Designing a minibinder against LiaR

How can a small protein cover a surface where oily side chains lie next to charged ones? It must shield the former from water without leaving the latter buried and unpaired. That is the problem at this largely helical site on LiaR, a transcriptional regulatory protein from Aurantimicrobium. All structures and outcomes here come from computation, not from experiment.

The target sequence: MSTPNPISSQDDTTRFGYEEASKLELLTRRQFQILRGIAQGKSNKTIAQELGIKTNTVGNHLLTIYRDLEISEDQNQRVVAALMFHKVLR

The starting binder, 91 residues long: HSNMELLEAFEKAKEEMRKGAKKAQAIRELIFVILAGRDEYVDNLPEGNKKKFYDVLYKLFELHYEAGDMSPEEGEKELEKIKKELLEVLQ

Modelled complex:
Amino acid sequence: MSTPNPISSQDDTTRFGYEEASKLELLTRRQFQILRGIAQGKSNKTIAQELGIKTNTVGNHLLTIYRDLEISEDQNQRVVAALMFHKVLR
Amino acid sequence: HSNMELLEAFEKAKEEMRKGAKKAQAIRELIFVILAGRDEYVDNLPEGNKKKFYDVLYKLFELHYEAGDMSPEEGEKELEKIKKELLEVLQ
């Protein structure tokens, strides 16, 4: 194999979604499970049923998820959250 | 060969789990080693195995969240299972 020659910087943060991965790891497990459901295109009701919690609890978690992921209120936060997940976990 | 750095990262994570301190951080470091090589691992995989690769990575994120609540023995066992699954995906 040739000498390592990263196309980007030595920390590669832009290439593989390092910033996004760093934010995902700071979520709680429950928030991460809900975010995966969002990224799979599931409704709050379906996510709630799968996790054994109430639908409004999913909604409350989403508000916290958007804040913790630092998603601007000017954006469609649900869509942006799914995109952040897909940058790391597809 | 191409898996050597990956195997070393798993062994380092298992060692840290065995020690019982900073278990979540150990899983985090393993995740980031995998992500840093992601293009190399994934670009040559069949499509079905690409999906499996990300399923394995998802399991590592879940292990990261659970690590503080797990015994060192449970953590090592889960890491070994995940390692074997990942190596099968990369074959």
């Amino acid at each position: 194999m040739s000498t390592p020659n990263p196309i980007s910087s030595q920390d590669d943060t832009t290439r593989f979604g390092y910033e996004e991965a760093s934010k995902l790891e700071l979520l709680t497990r429950r928030q991460f499970q809900i975010l995966r459901g969002i990224a799979q295109g599931k409704s709050n009701k379906t996510i709630a049923q799968e996790l054994g919690i109430k639908t409004n609890t999913v909604g409350n978690h989403l508000l916290t998820i958007y804040r913790d992921l630092e998603i601007s209120e000017d954006q469609n936060q649900r869509v942006v959250a799914a995109l952040m997940f897909h940058k790391v976990l597809r | 060969h191409s898996n050597m750095e990956l195997l070393e990262a798993f062994e380092k994570a298992k060692e840290e789990m065995r020690k019982g301190a900073k278990k979540a951080q150990a899983i985090r470091e393993l995740i980031f080693v995998i992500l840093a090589g992601r293009d190399e691992y994934v670009d040559n995989l069949p499509e079905g195995n690409k999906k499996k690769f990300y399923d394995v990575l998802y399991k590592l994120f879940e292990l990261h969240y659970e690590a503080g609540d797990m015994s060192p023995e449970e953590g090592e066992k889960e890491l070994e299972k995940i390692k074997k699954e990942l190596l099968e995906v990369l074959q």

The binder meets the target with its second and third helices. Each round makes one substitution in the binder and compares the result with the reference, the best design up to that point.

1. Does Leu35Phe raise, lower or preserve predicted binding? It lowers it sharply. Leu35, on the binder's second helix, rests against the target's Phe16 and Val88, and with phenylalanine there the complex has no reliable predicted arrangement. Both side chains are hydrophobic, so the likely trouble is shape: a broad, rigid ring may not fit where leucine does.

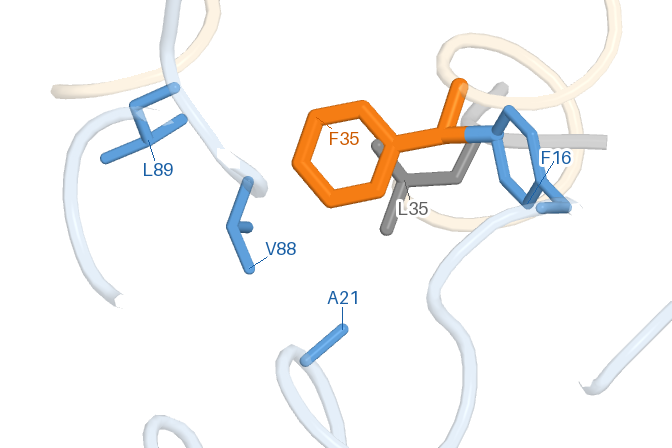
Leu35Phe near the target's Phe16, Ala21, Val88 and Leu89, with the old side chain gray, the new one orange and target residues blue. Here and below, any dashes link polar atoms that lie close in one sampled model; the description keeps to bonds found in a majority of the models.

2. Up, down or flat: where does His64Met send predicted binding? Up. His64, on the binder's third helix, lies against the target's Glu25 and hydrogen-bonds to its backbone. Methionine gives up the bond but keeps the packing, and its flexible, nonpolar chain may fit the hydrocarbon part of the glutamate better. The design with Met64 becomes the reference.

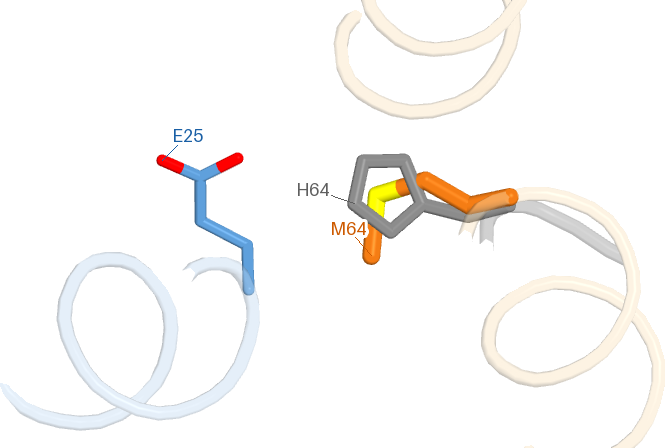
His64Met beside the target's Glu25.

3. Is Tyr54Arg predicted to strengthen or weaken binding? To weaken it greatly. The binder's Tyr54, on the third helix, leans on the target's loop residues Leu89 and Arg90. The arginine variant cannot be placed on the target with confidence. Plausibly, it loses a flat surface suited to the leucine while bringing a positive charge close to another.

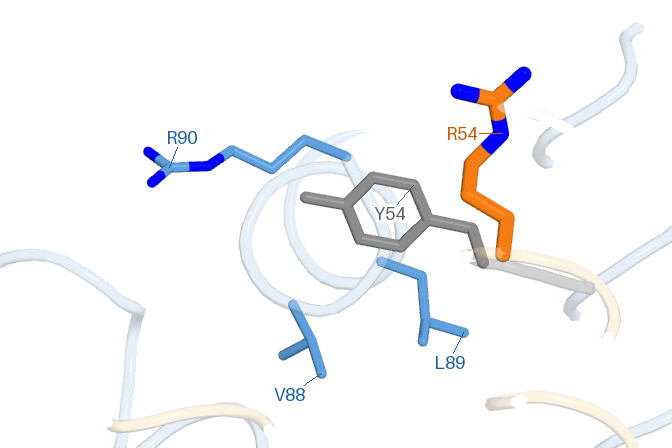
Tyr54Arg with the target's Val88, Leu89 and Arg90.

4. Is predicted binding impaired by Phe61Met? Yes, severely. Phe61 projects from the binder's third helix into a hydrophobic cluster formed by the target's Phe32, Val88 and Leu89. With methionine, no dependable binding geometry emerges. Being nonpolar is apparently not enough here, perhaps because a thin, flexible chain cannot fill the space as a ring does.

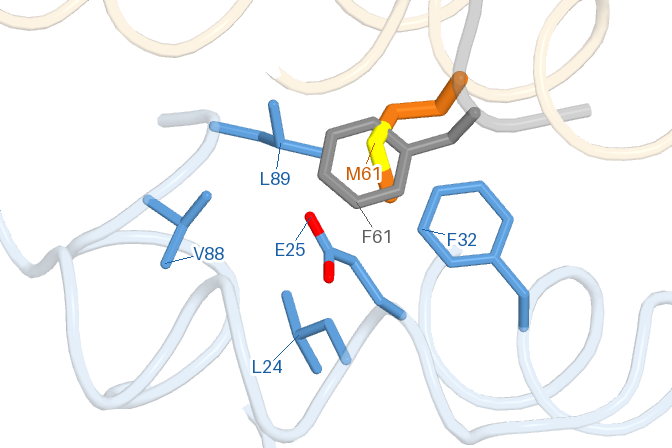
Phe61Met among the target's Leu24, Glu25, Phe32, Val88 and Leu89.

5. What is your best estimate: does Tyr65Phe strengthen, weaken or preserve binding? It roughly preserves it, by the computed estimate. The binder's Tyr65, a helical turn beyond Phe61, hydrogen-bonds to the backbone of the target's Leu24 and packs against its Glu25, Leu27, Arg29 and Phe32. Phenylalanine loses the bond but keeps that packing, which suggests the ring matters more than the hydroxyl. With nothing gained, the reference keeps tyrosine.

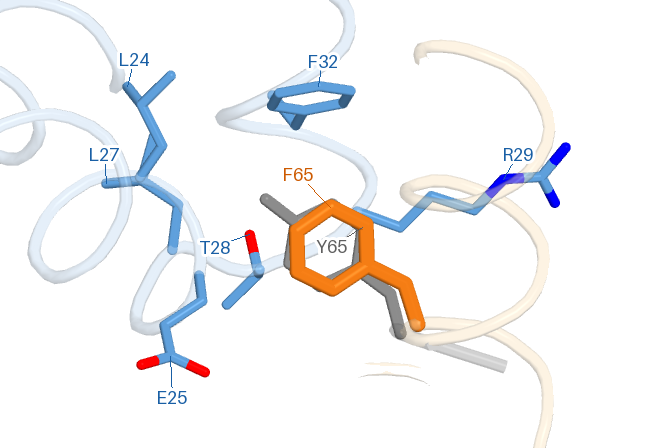
Tyr65Phe with the target's Leu24, Glu25, Leu27, Arg29 and Phe32.

6. Does Tyr65Lys raise, lower or preserve expected binding? It lowers it a great deal. The binder's ring no longer covers the target surface between Glu25 and Phe32, and the position of the variant becomes uncertain. Lysine could in principle pair with that glutamate, but it offers little flat surface and may be repelled by the target's Arg29.

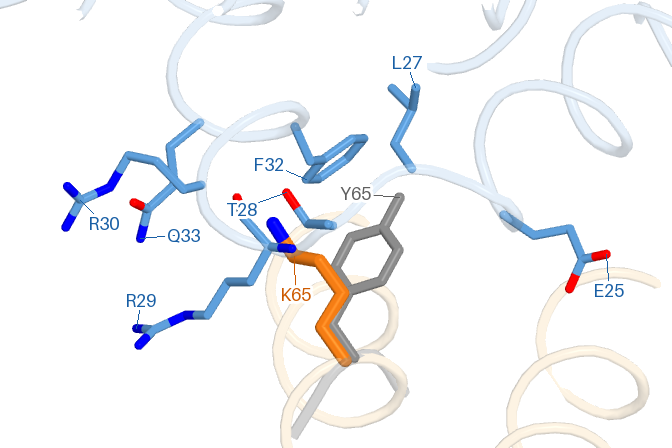
Tyr65Lys, overlaid on the earlier design's pose, near the target's Glu25, Leu27, Arg29 and Phe32.

7. Does predicted binding go up, go down or stay flat with Glu66Trp? Down, by a wide margin. Glu66, on the binder's third helix, lies against the target's Arg29 and forms a salt bridge with it. Tryptophan still touches the arginine but cannot balance its charge. The binder's neighboring Tyr65 also loses contact with the target's Leu27, so the bulky ring may disturb the local fit.

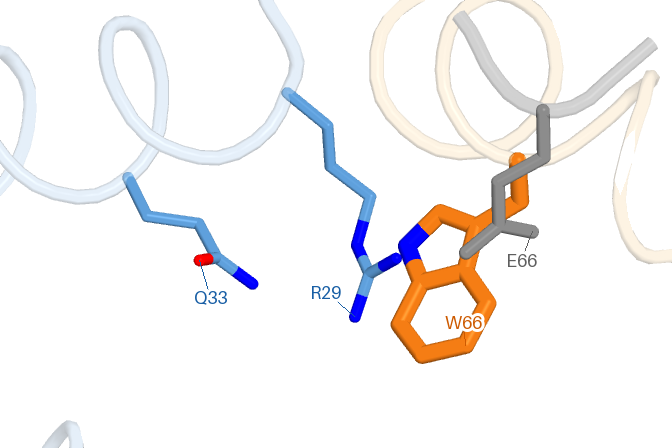
Glu66Trp beside the target's Arg29 and Gln33.

8. Should we expect Phe61Tyr to strengthen or weaken binding? It is predicted to weaken it greatly. The binder's new ring still meets the target's Phe32, Val88 and Leu89, although its Tyr65 slips away from the target's Leu27. These contacts alone hardly explain so large a loss. One reading is that the added hydroxyl finds neither room nor a polar partner in the hydrophobic cluster.

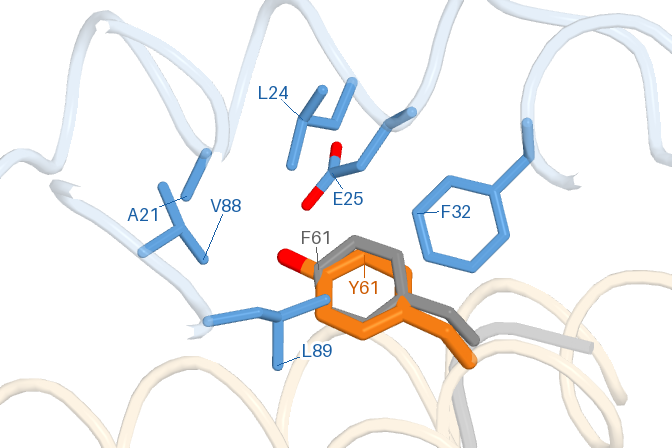
Phe61Tyr among the target's Leu24, Glu25, Phe32, Val88 and Leu89.

9. Does Arg28Gly impair modelled binding? Yes, badly. Arg28, on the binder's second helix, lies along the target's Glu25 and makes a salt bridge to it. Glycine removes the side chain altogether, and no trustworthy complex is predicted. Because glycine also tends to loosen helices, this round cannot separate the value of the charge from that of packing or helix stability.

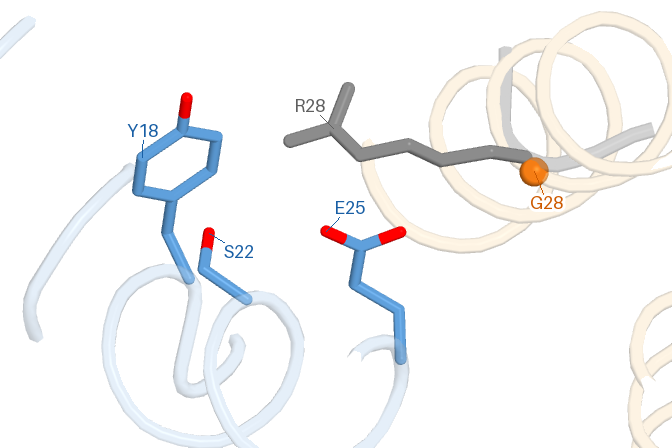
Arg28Gly, overlaid on the earlier design's pose, with the target's Tyr18, Ser22 and Glu25.

10. Would you estimate that Phe61Arg strengthens, weakens or preserves binding? It weakens it substantially, by the computed estimate. Arginine forms a salt bridge with the target's Glu25 and still touches its Phe32, but abandons its Val88 and Leu89. The binder's own Phe32 gains contact with the target's Ser22 and Glu25. Meanwhile, the binder loses its Asp55 salt bridge to the target's Arg36, its Met64 packing on the target's Glu25 and its Tyr65 bond to the target's Leu24. The new charge pair seems poor compensation for an unfilled cluster and a shifted interface.

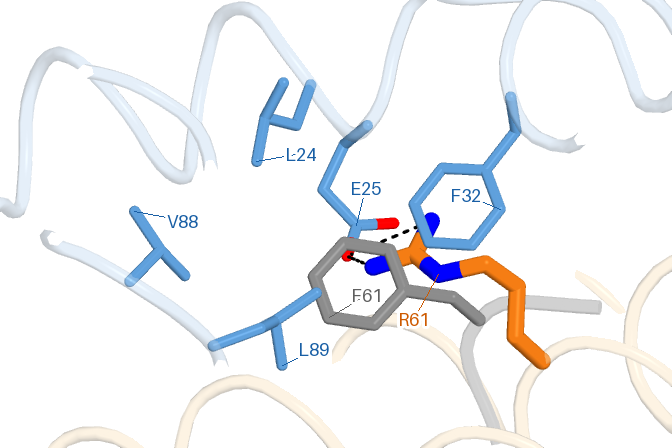
Phe61Arg with the target's Leu24, Glu25, Phe32, Val88 and Leu89.

11. Is predicted binding raised, lowered or preserved by Val33Phe? It is raised. Neither valine nor phenylalanine at this position on the binder's second helix makes a lasting contact with the target, so the contacts do not explain the gain. The larger side chain might steady the binder itself, but that is conjecture. The reference now carries both Met64 and Phe33.

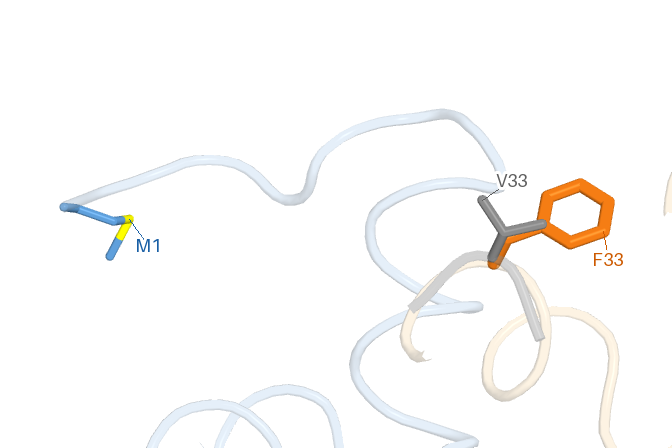
Val33Phe shown with the target's Met1.

12. Up, down or flat: how does Tyr65Val affect computed binding? Far down. The binder's Tyr65 reaches the target's Glu25, Arg29, Phe32 and Leu24 backbone, whereas valine reaches only Arg29. The binder's Glu62 gains packing on the target's Phe32 but loses a hydrogen bond to its Gln33, and the binder's Arg38 loses one to the target's Phe16 backbone. Together with the phenylalanine and lysine variants, this points to a need for a broad ring at position 65.

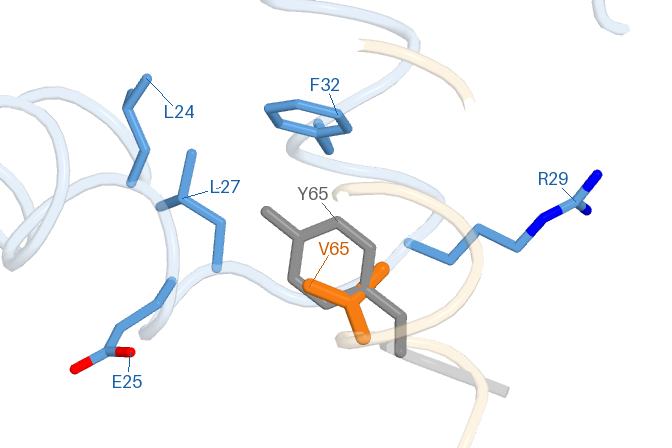
Tyr65Val with the target's Leu24, Glu25, Leu27, Arg29 and Phe32.

13. Is Arg38Gln predicted to strengthen or weaken binding? Neither; predicted binding stays about the same. Arg38, on the binder's second helix, lies against the target's Phe16 and hydrogen-bonds to the backbone of its Phe16, Lys87 and Val88. Glutamine only grazes the target's Phe16 and Arg90, and the binder's Leu35 loses touch with the target's Val88. New contacts may offset this: the binder's Asp39 pairs with the target's Arg90, and its Tyr58 settles against the target's Leu89. The reference retains arginine.

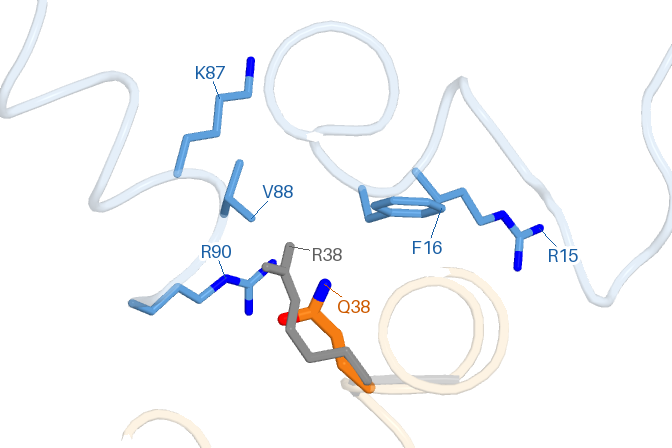
Arg38Gln near the target's Arg15, Phe16, Lys87, Val88 and Arg90.

14. Is predicted binding impaired by Ala36Ser? No, it is essentially preserved. The binder's Ala36, on the second helix, touches the target's Phe16, and serine does the same. A small side chain seems able to make this contact with or without a hydroxyl. Alanine stays in the reference.

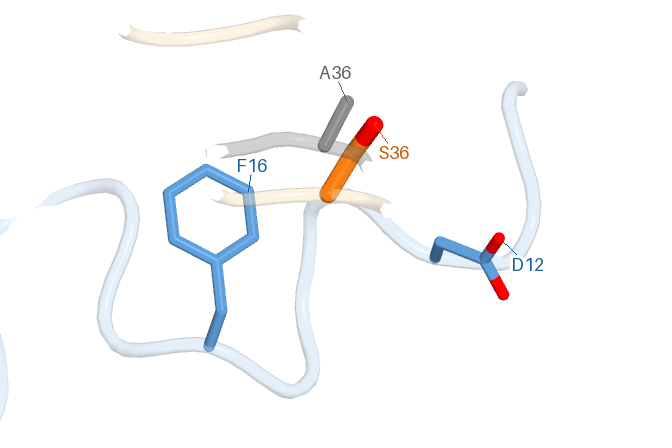
Ala36Ser beside the target's Asp12 and Phe16.

15. By your best estimate, does Glu62Arg strengthen, weaken or preserve binding? The prediction is that it weakens it greatly. Glu62, on the binder's third helix, forms a salt bridge with the target's Arg29 and a hydrogen bond with its Gln33. After the charge reversal, the binder has no convincing placement on the target, probably because an attraction to that arginine has become a repulsion.

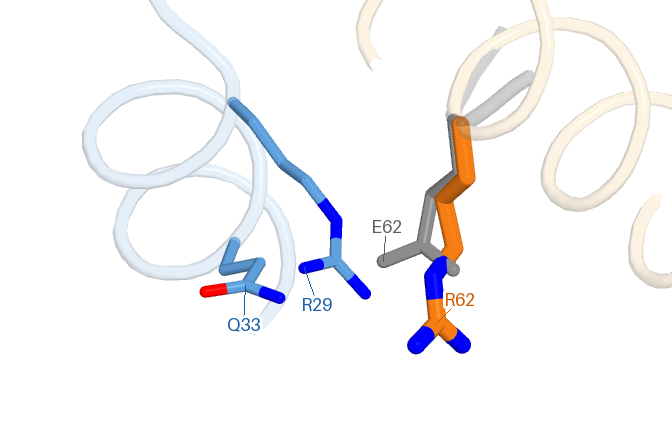
Glu62Arg, overlaid on the earlier design's pose, with the target's Arg29 and Gln33.

16. Does the binder substitution Phe32Lys raise, lower or preserve predicted binding? It lowers it sharply. This second-helix ring rests on the target's Tyr18 and Ala21. Lysine keeps the Tyr18 contact, leaves Ala21, and adds a hydrogen bond to the target's Ser22 and a salt bridge to its Glu25. The binder's Ala36 also parts from the target's Phe16, and its Glu62 from the target's Gln33. The added polar contacts apparently cannot replace the fit of the ring.

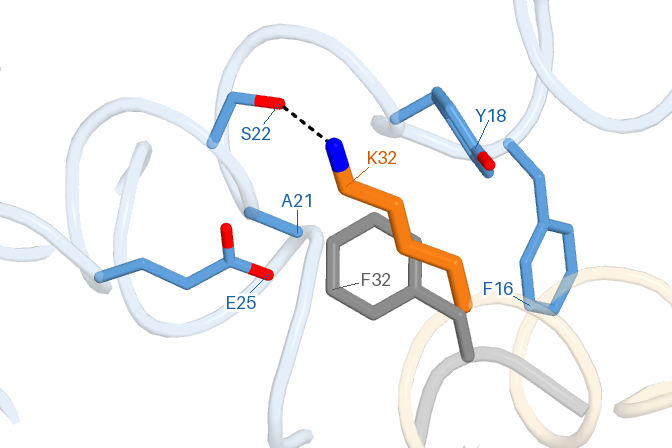
The binder's Phe32Lys with the target's Phe16, Tyr18, Ala21, Ser22 and Glu25.

17. With Phe61His, is modelled binding up, down or flat? Steeply down. Histidine offers the target's Phe32, Val88 and Leu89 a smaller, more polar ring, and the variant finds no reliable seat. Taken with methionine, tyrosine and arginine, this suggests that the cluster favors both the shape of phenylalanine and its wholly nonpolar surface.

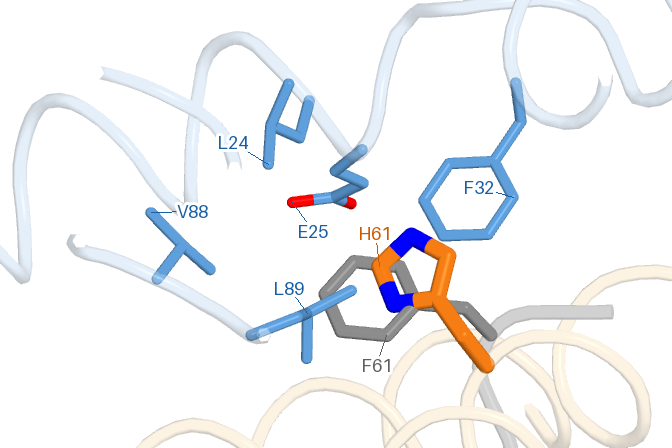
Phe61His among the target's Leu24, Glu25, Phe32, Val88 and Leu89.

18. Is Glu66Lys expected to strengthen or weaken binding? It is predicted to weaken it. In the present reference, the binder's Glu66 touches the target's Arg29 without a steady salt bridge. Lysine keeps that contact but sets like charges close together, and the binder's Glu62 loses its hydrogen bond to the target's Gln33. Since tryptophan also fares poorly, an acid appears to suit this neighborhood even when it is not directly paired.

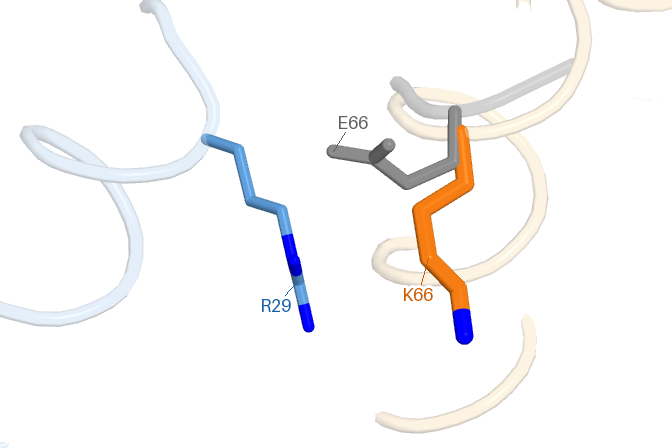
Glu66Lys beside the target's Arg29.

19. Does the binder substitution Phe32Ile impair predicted binding? Yes, severely. Isoleucine still touches the target's Tyr18 but, like lysine, loses the contact with its Ala21. That a hydrophobic replacement also does badly suggests the reach and flat face of the ring are what count.

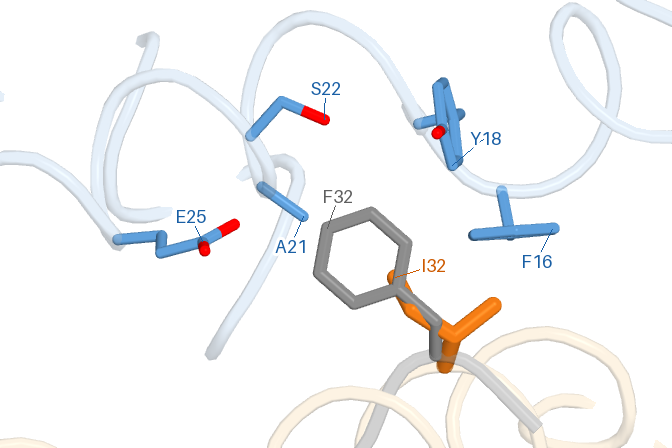
The binder's Phe32Ile with the target's Phe16, Tyr18, Ala21, Ser22 and Glu25.

The best design overall carries His64Met and Val33Phe. Its interface is predicted with confidence, and its predicted binding is far better than that of the starting design.

The final sequence: HSNMELLEAFEKAKEEMRKGAKKAQAIRELIFFILAGRDEYVDNLPEGNKKKFYDVLYKLFELMYEAGDMSPEEGEKELEKIKKELLEVLQ

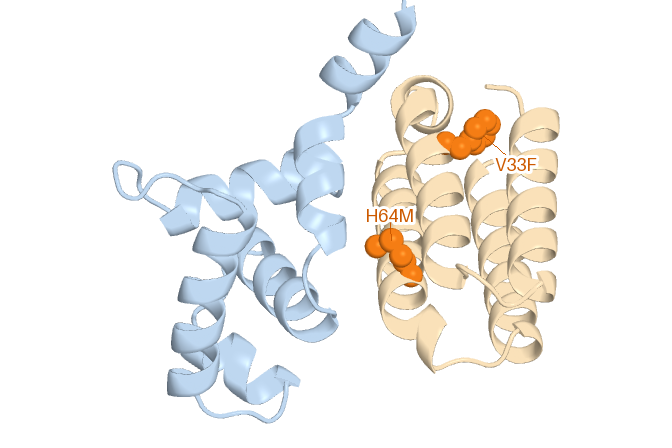
The whole final complex, with the target pale blue, the binder pale orange and the side chains that differ from the start as orange spheres.

What, then, does this target want from a binder? The predictions favor closely fitted hydrophobic side chains, many of them aromatic. On the third helix, the binder's Phe61 suits the target's Phe32, Val88 and Leu89 better than any replacement tried. The binder's position 65 favors a ring, either tyrosine or phenylalanine, and its Tyr54 suits the target's Leu89 and Arg90. On the second helix, the predictions favor the binder's Phe32 against the target's Tyr18 and Ala21, and leucine over phenylalanine at binder position 35.

Around these, the predictions favor complementary charges: the binder's Glu62 and Glu66 near the target's Arg29, and its Arg28 near the target's Glu25. Methionine is preferred to histidine at binder position 64, and phenylalanine to valine at 33, the latter for no reason visible in the contacts. Binder positions 36 and 38 tolerate serine and glutamine, respectively. The predictions argue against placing positive charge beside the target's Arg29, adding polarity to the hydrophobic cluster, or trading a well-seated ring for a new salt bridge.